Client: I have a nanobody design against a ParB/Sulfiredoxin domain-containing protein from Aeromonas, or possibly one domain of it.

Target: MPTIEFIKPISPETMIPALAIGIKEGEVETEMVTLQLSKIDQAWRKDRFSYSGLGGMDRKESKIRGVKNWISTYSKVHAPIIYITNNDPKNLFFVDGRHTTAFLTESGYKEAKFIIPSIQLNIILNSFA

Starting nanobody: QVQLVESGGGSAQPGGSLRLSCAVSGSIKNPLALGWFRQAPGKQRELVARINTVLQKANYADSVKGRFTISRDNGWNTVYLQSNSLKPEDSAVYYCNVRVFDSRGKEFYDYWGQGTQVTVSS

Structure prediction before any mutation:
């Protein structure tokens, strides 16, 4: 399996308006961390509405092909952006990168880099690292 | 179906206290914020207090800082507003709100309760 470089999106703040609700603009900090794809998938697949893996209601095959073609060409990908709610790792959600995550998991990768809210570092590492 | 049901409103004397509760029923898949807004006659609905479920941070309107406390019970899907040192200007209809993010459409939308009246008499 080819090695993939995970890059930070140019403006993750434009992807994080969903995380900024209820706080002052500019107070959301993020970190890039390595997480186990099997653990992410196990938690994520329980939300079939958003799940983009096999059997998920959000799966679009054209997006899977797009991720595959992109990675085959450039050997890099924007790191997926995730968060949890209510301090409960079972409530795992994506800001972006669902089809990237599904493709990597199905391609046999064991781990990937994810962008997370810094305040959730400990709980996310404990649950998914 | 998601429903928000407020309780705990009513009348209070200046300097008094009320505790508002909001029961959230149904399944909300992606709640980003839970909170309270209020609307006095002739005024726009304004934020009172809000908890960000991701960052675990509470934000308050300047007019209520130090007097009101928002809290929640995640096991019961209940949001509370402890309203102390009440003033006549706190009189309003108080609305419970849950804001969700739909990452597939990248849109926010809100669920609102029906509102509960708080009246602080002179």
């Amino acid at each position: 399996m080819p090695t993939i470089e995970f890059i930070k999106p140019i403006s993750p703040e434009t992807m994080i308006p969903a995380l900024a609700i209820g706080i002052k603009e500019g107070e959301v900090e993020t970190e890039m961390v390595t997480l186990q794809l099997s653990k992410i998938d196990q938690a994520w697949r329980k939300d079939r509405f958003s799940y983009s893996g096999l059997g998920g209601m959000d799966r679009k095959e054209s997006k899977i092909r797009g991720v595959k073609n992109w990675i085959s060409t450039y050997s890099k990908v924007h790191a997926p952006i995730i968060y949890i709610t209510n301090n409960d790792p079972k409530n795992l959600f994506f800001v972006d990168g669902r089809h990237t995550t599904a493709f990597l998991t199905e391609s046999g990768y064991k781990e990937a880099k994810f962008i997370i809210p810094s305040i959730q570092l400990n709980i996310i590492l404990n649950s998914f690292a | 179906q998601v429903q928000l049901v407020e309780s705990g409103g009513g009348s209070a004397q200046p300097g008094g206290s009320l505790r508002l509760s909001c029961a959230v029923s149904g399944s909300i898949k992606n709640p980003l914020a839970l909170g309270w807004f209020r609307q006095a006659p002739g005024k726009q609905r304004e934020l009172v207090a809000r908890i960000n479920t991701v960052l675990q941070k509470a934000n308050y309107a300047d007019s209520v800082k130090g007097r009101f406390t928002i809290s929640r019970d995640n096991g019961w899907n209940t949001v509370y507003l402890q309203s102390n040192s009440l003033k006549p200007e706190d009189s309003a209809v108080y609305y419970c709100n849950v804001r969700v993010f739909d990452s597939r459409g990248k849109e926010f939308y809100d669920y609102w309760g029906q509102g509960t009246q708080v009246t602080v008499s002179s």

How does it sit?

Consultant: All the complexes are models, so structures and binding outcomes alike are computed, not measured. Numbering is sequential along each chain, not an antibody scheme.

The nanobody's L32, A33, R50, N52, R99 and F108 gather around target I21, in a loop. Its N30, L32 and V54 meet target Y83, on a strand. CDR2 hydrogen-bonds to target L19, G22, N86 and Q120, while binder K29 and R104 form salt bridges with target D47 and D58.

Client: Take L55A+F108Y. In CDR2, L55 rests on target I23; in CDR3, F108 lies against target A18 and I21. Does predicted binding improve?

Consultant: No, it declines, and the variant has no reliable pose. Shortening one hydrophobic side chain and adding a hydroxyl to another could each disturb nonpolar packing, but the pair doesn't separate them.

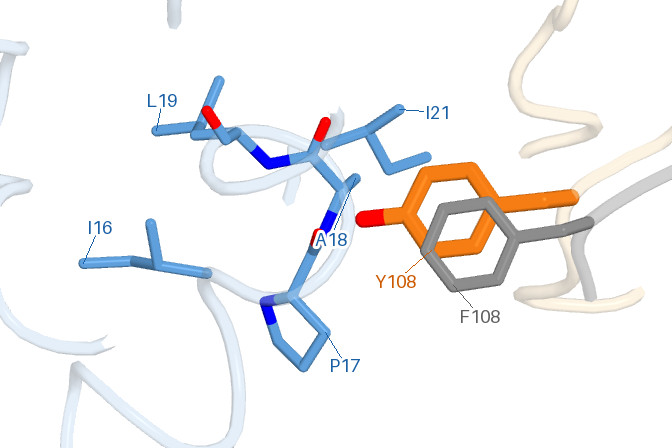
F108Y overlaid on the earlier pose near target A18 and I21, with the old side chain gray, the new orange and target residues blue. Each close-up shows one of several predicted models, with close polar atoms joined by dashes; a bond that most other predictions lack is treated as absent in the text.

Client: A33 in CDR1 touches target I21. Is A33G a predicted help, a hindrance or neither?

Consultant: A hindrance, with no dependable placement on the target. Glycine removes the methyl group that met I21 and may also loosen the backbone.

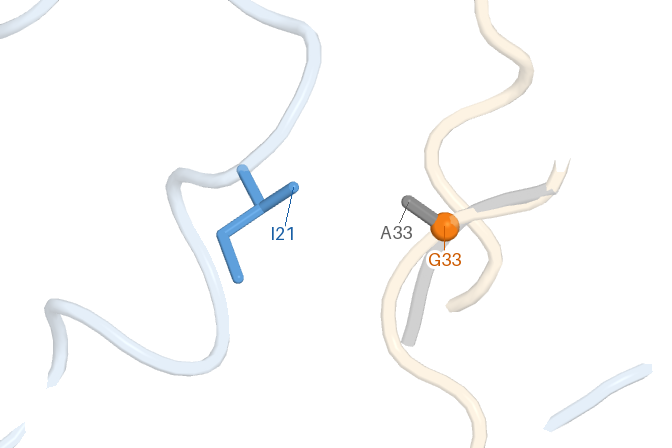
A33G overlaid on the earlier pose, beside target I21.

Client: Its neighbor L32 contacts target I21 and Y83. Is modeled binding better after L32D, or not?

Consultant: It's worse, and the pose becomes uncertain. A carboxylate is probably costly to bury between an aliphatic side chain and an aromatic ring.

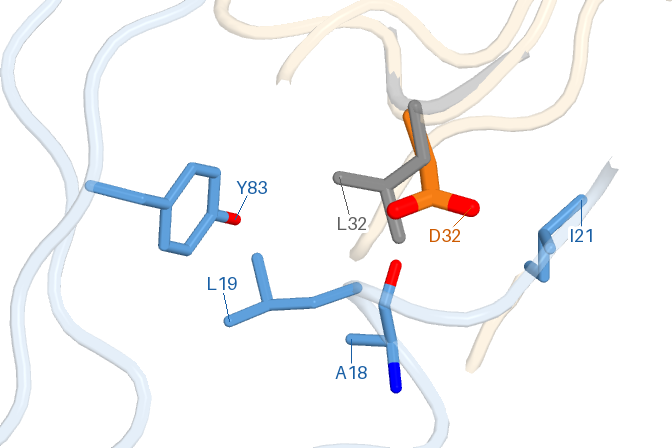
L32D overlaid on the earlier pose, near target I21 and Y83.

Client: R104 in CDR3 lies against target F49 and pairs with D58. Which is expected to bind more strongly, R104S or the best design so far?

Consultant: The best design so far, still the starting one. The variant lacks a convincing pose, plausibly because serine has neither arginine's reach nor its positive charge.

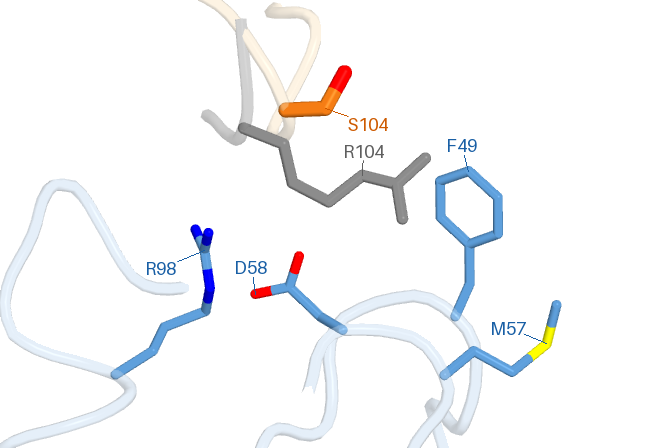
R104S overlaid on the earlier pose, near target F49 and D58.

Client: Back to F108, on target A18 and I21. Does F108A improve predicted binding?

Consultant: No, it falls, with no settled pose. This edit stands alone, suggesting that the phenyl ring supplies nonpolar packing that a methyl cannot.

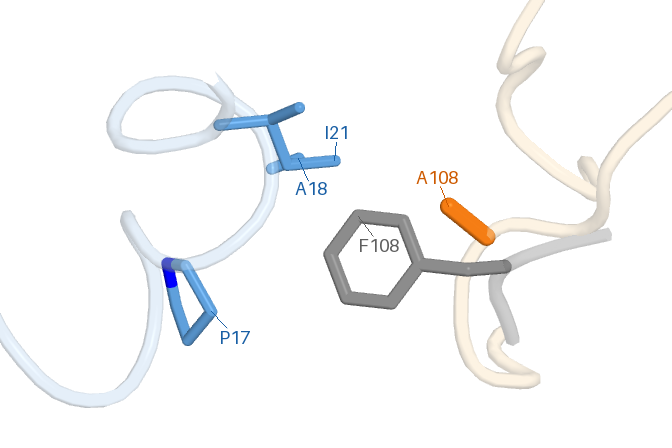
F108A overlaid on the earlier pose, near target A18 and I21.

Client: V54 in CDR2 meets target Y83, and its backbone hydrogen-bonds to Q120. F101 in CDR3 only grazes Y83. What's the verdict on V54T+F101I?

Consultant: A predicted hindrance, leaving the placement unclear. Threonine adds polarity to a hydrophobic contact and isoleucine removes a ring; either or both could be responsible.

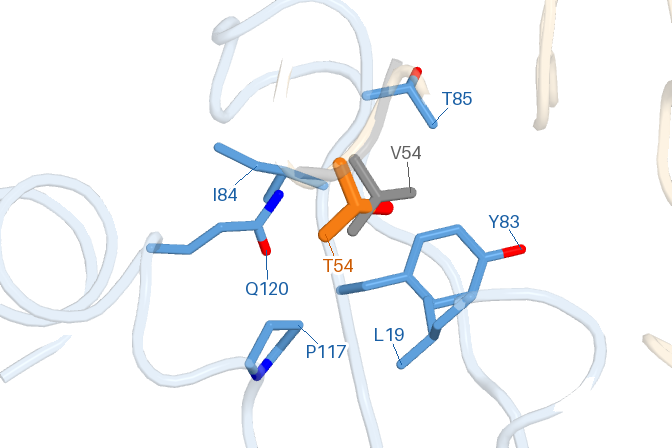
V54T overlaid on the earlier pose, near target Y83 and Q120.

Client: P31 in CDR1 brushes target T85. Is computed binding better after P31I?

Consultant: Better, yes, so P31I carries forward. I31 still only brushes T85. Elsewhere, framework W76 gains contact with target N86, while binder S103 loses its hydrogen bond to the target's F94 backbone. Replacing proline may let the loop settle differently, though the local contacts don't explain the gain.

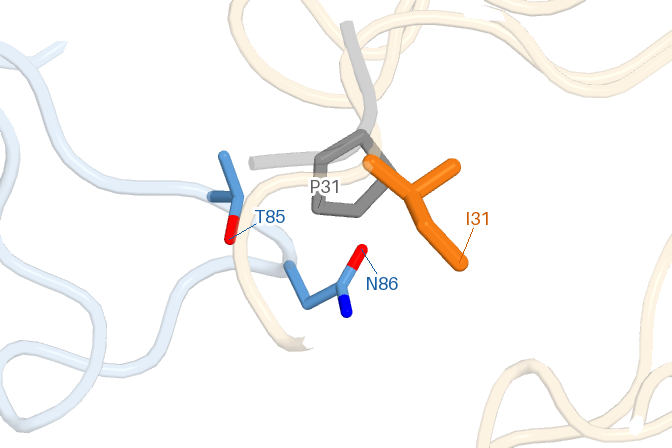
P31I beside target T85 and N86.

Client: N30 in CDR1 hydrogen-bonds to target Y83 and leans on F93. How does N30D rank against the best design so far?

Consultant: The P31I design is predicted to bind far more strongly, and the variant has no trustworthy pose. Aspartate keeps the shape but loses the amide's hydrogen-bond donor and adds a charge, which probably suits this aromatic patch poorly.

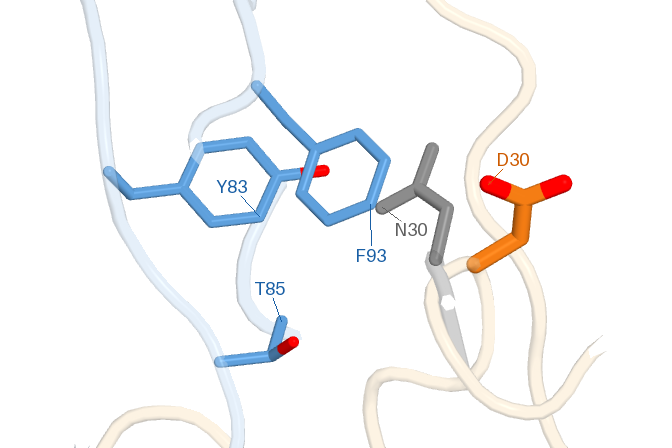
N30D near target Y83, T85 and F93.

Client: Consider L55 again, next to target I23. Does L55N improve modeled binding?

Consultant: No, it drops sharply, and no clear pose emerges. Asparagine is close to leucine in size, so polarity against a hydrophobic surface is the likelier problem.

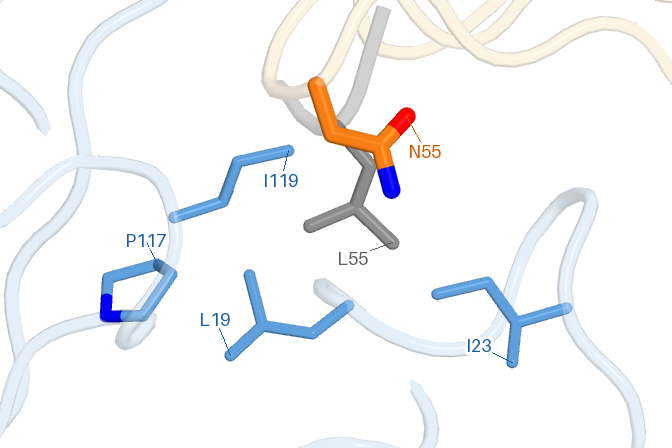
L55N overlaid on the earlier pose, near target I23 and I119.

Client: L32 now contacts target A18, I21 and Y83. Does L32I help or hinder in the model?

Consultant: It helps, and joins P31I. Yet I32 touches I21 and Y83 only lightly, so the contacts don't account for the gain. Alongside L32D, it suggests a nonpolar position where side-chain shape also matters.

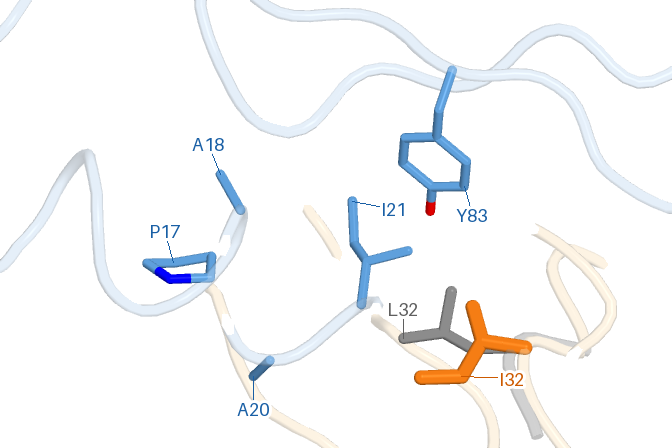
L32I near target A18, I21 and Y83.

Client: T53 in CDR2 sits against target T85 and N86, with a backbone-to-backbone hydrogen bond to N86. Is predicted binding better after T53V?

Consultant: It's much worse. V53 hardly reaches either residue, the backbone bond is gone, and binder K106 loses contact with target D96. Valine swaps a hydroxyl for a methyl, so that hydroxyl may help position the loop against this polar stretch.

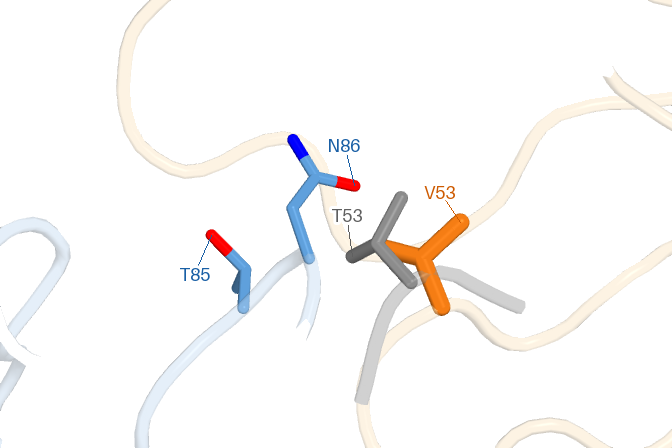
T53V beside target T85 and N86.

Client: In CDR2, L55 now just skims target I23 and I119, and Q56 touches target N87. Which ranks higher, L55F+Q56M or the best design so far?

Consultant: The variant appears stronger in the prediction, and both edits stay. F55 nestles among target A20, I23, V28 and I119, while M56 spans N86 and N87. Binder K29 and K57 gain contacts with target F93 and I23 respectively, and N52 gains a hydrogen bond to the target's L19 backbone. A ring plausibly fills that hydrophobic patch better, consistent with L55N, but neither edit can be credited alone.

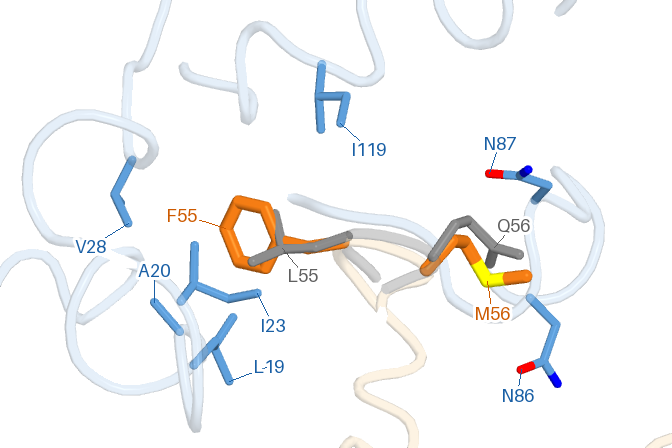
L55F+Q56M near target A20, I23, V28, N86, N87 and I119.

Client: With M56 lying along target N86 and N87, does M56H improve expected binding?

Consultant: No, it declines steeply, and the pose is unresolved. Glutamine and methionine are both flexible and unbranched; a rigid ring may fit this loop less well.

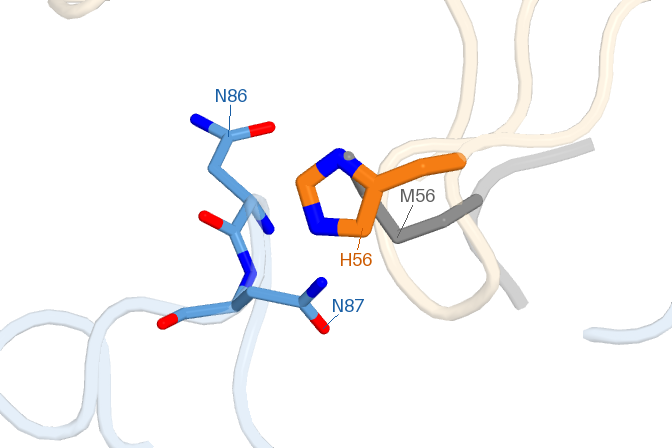
M56H overlaid on the earlier pose, beside target N86 and N87.

Client: F101 now rests on target L19. What's the verdict on F101L?

Consultant: A predicted hindrance. L101 makes only glancing contact with target A18, L19 and Y83. Binder S103 loses its hydrogen bonds to target R98 and the F94 backbone, the latter having returned in the best design so far, and R104 no longer packs against target D58. The ring may brace CDR3, which would also fit the decline with V54T+F101I.

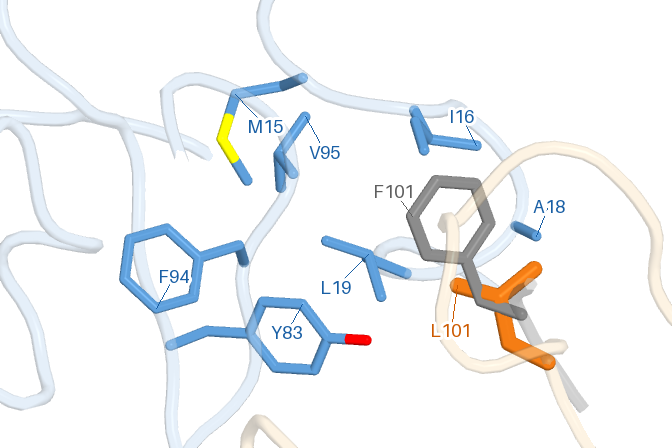
F101L near target A18, L19 and Y83.

Client: S103 in CDR3 makes those bonds to target F94 and R98. Is computed binding better after S103L?

Consultant: Not better; about unchanged, so serine stays. L103 trades the bonds for packing against F94. Binder I32 shifts from target I21 to Y83, and M56 loses target N87. The new packing may offset the losses, or those bonds may contribute little.

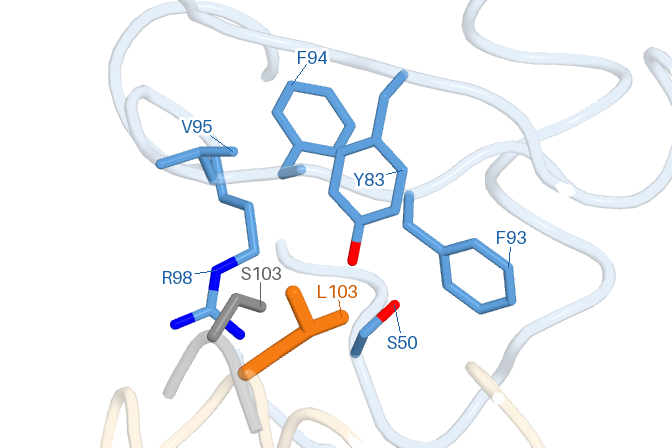
S103L near target F94 and R98.

Client: G105 in CDR3 has no lasting contact with the target. How does G105D rank against the best design so far?

Consultant: The variant is predicted to bind more strongly, and is kept. D105 has no lasting contact either. Binder I32 moves from target I21 to Y83, K29 leaves target F93, and S103 loses its bond to target F94. These changes don't explain the gain; an effect on loop shape or overall charge is possible.

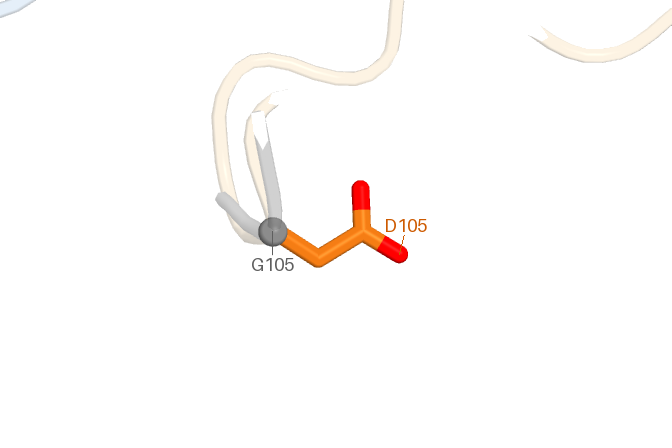
G105D, with no target residue close enough to be drawn.

Client: V54 still meets target Y83, with its backbone bonded to Q120. Does V54Y improve predicted binding?

Consultant: No, it declines greatly, with no credible pose. Tyrosine is probably too bulky here. Like the earlier threonine it also adds a hydroxyl, though that edit had a partner.

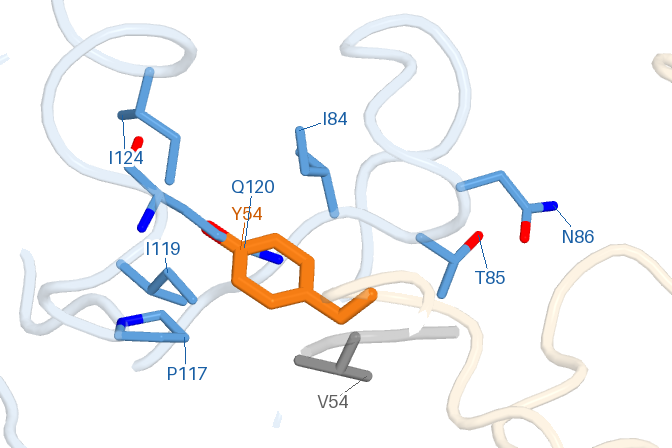
V54Y overlaid on the earlier pose, near target I84, P117 and Q120.

Client: Which design is best overall?

Consultant: The one carrying P31I+L32I+L55F+Q56M+G105D. It is predicted to bind far better than the start, and its modeled interface is confident.

Final nanobody: QVQLVESGGGSAQPGGSLRLSCAVSGSIKNIIALGWFRQAPGKQRELVARINTVFMKANYADSVKGRFTISRDNGWNTVYLQSNSLKPEDSAVYYCNVRVFDSRDKEFYDYWGQGTQVTVSS

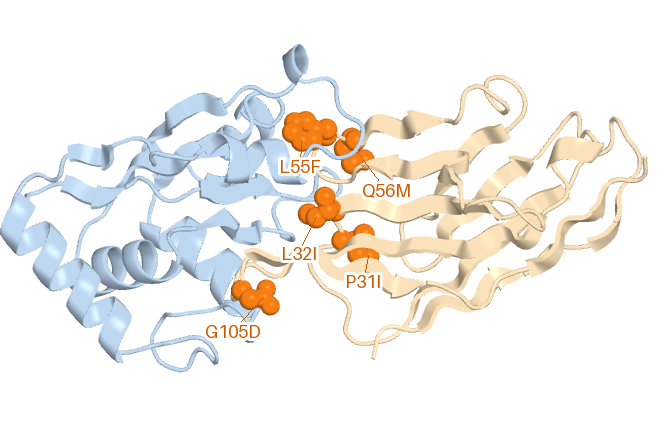
The final complex, with the target pale blue, the binder pale orange and side chains that differ from the start as orange spheres.

Client: What does this target want from a binder?

Consultant: The predictions favor nonpolar cover for target A18 through I23 and the nearby V28, Y83 and I119. On the binder, that means phenylalanines at 101 and 108, isoleucine at 32, a compact valine at 54 and a large hydrophobe at 55, where phenylalanine came paired with flexible M56. Alanine is preferred to glycine at 33.

They also favor specific polar partners: binder N30 for target Y83, T53 for the N86 backbone and R104 near D58. The final model adds salt bridges from binder K57 to target E27 and K106 to D96, and a hydrogen bond from framework R72 to target N86, though none was tested by an edit. I31 and D105 are favored despite little direct contact, and 103 accepts serine or leucine.

The predictions argue against negative charge at 30 or 32, a polar residue at 55, tyrosine at 54, histidine at 56, losing the hydroxyl at 53, and shrinking 101, 104 or 108.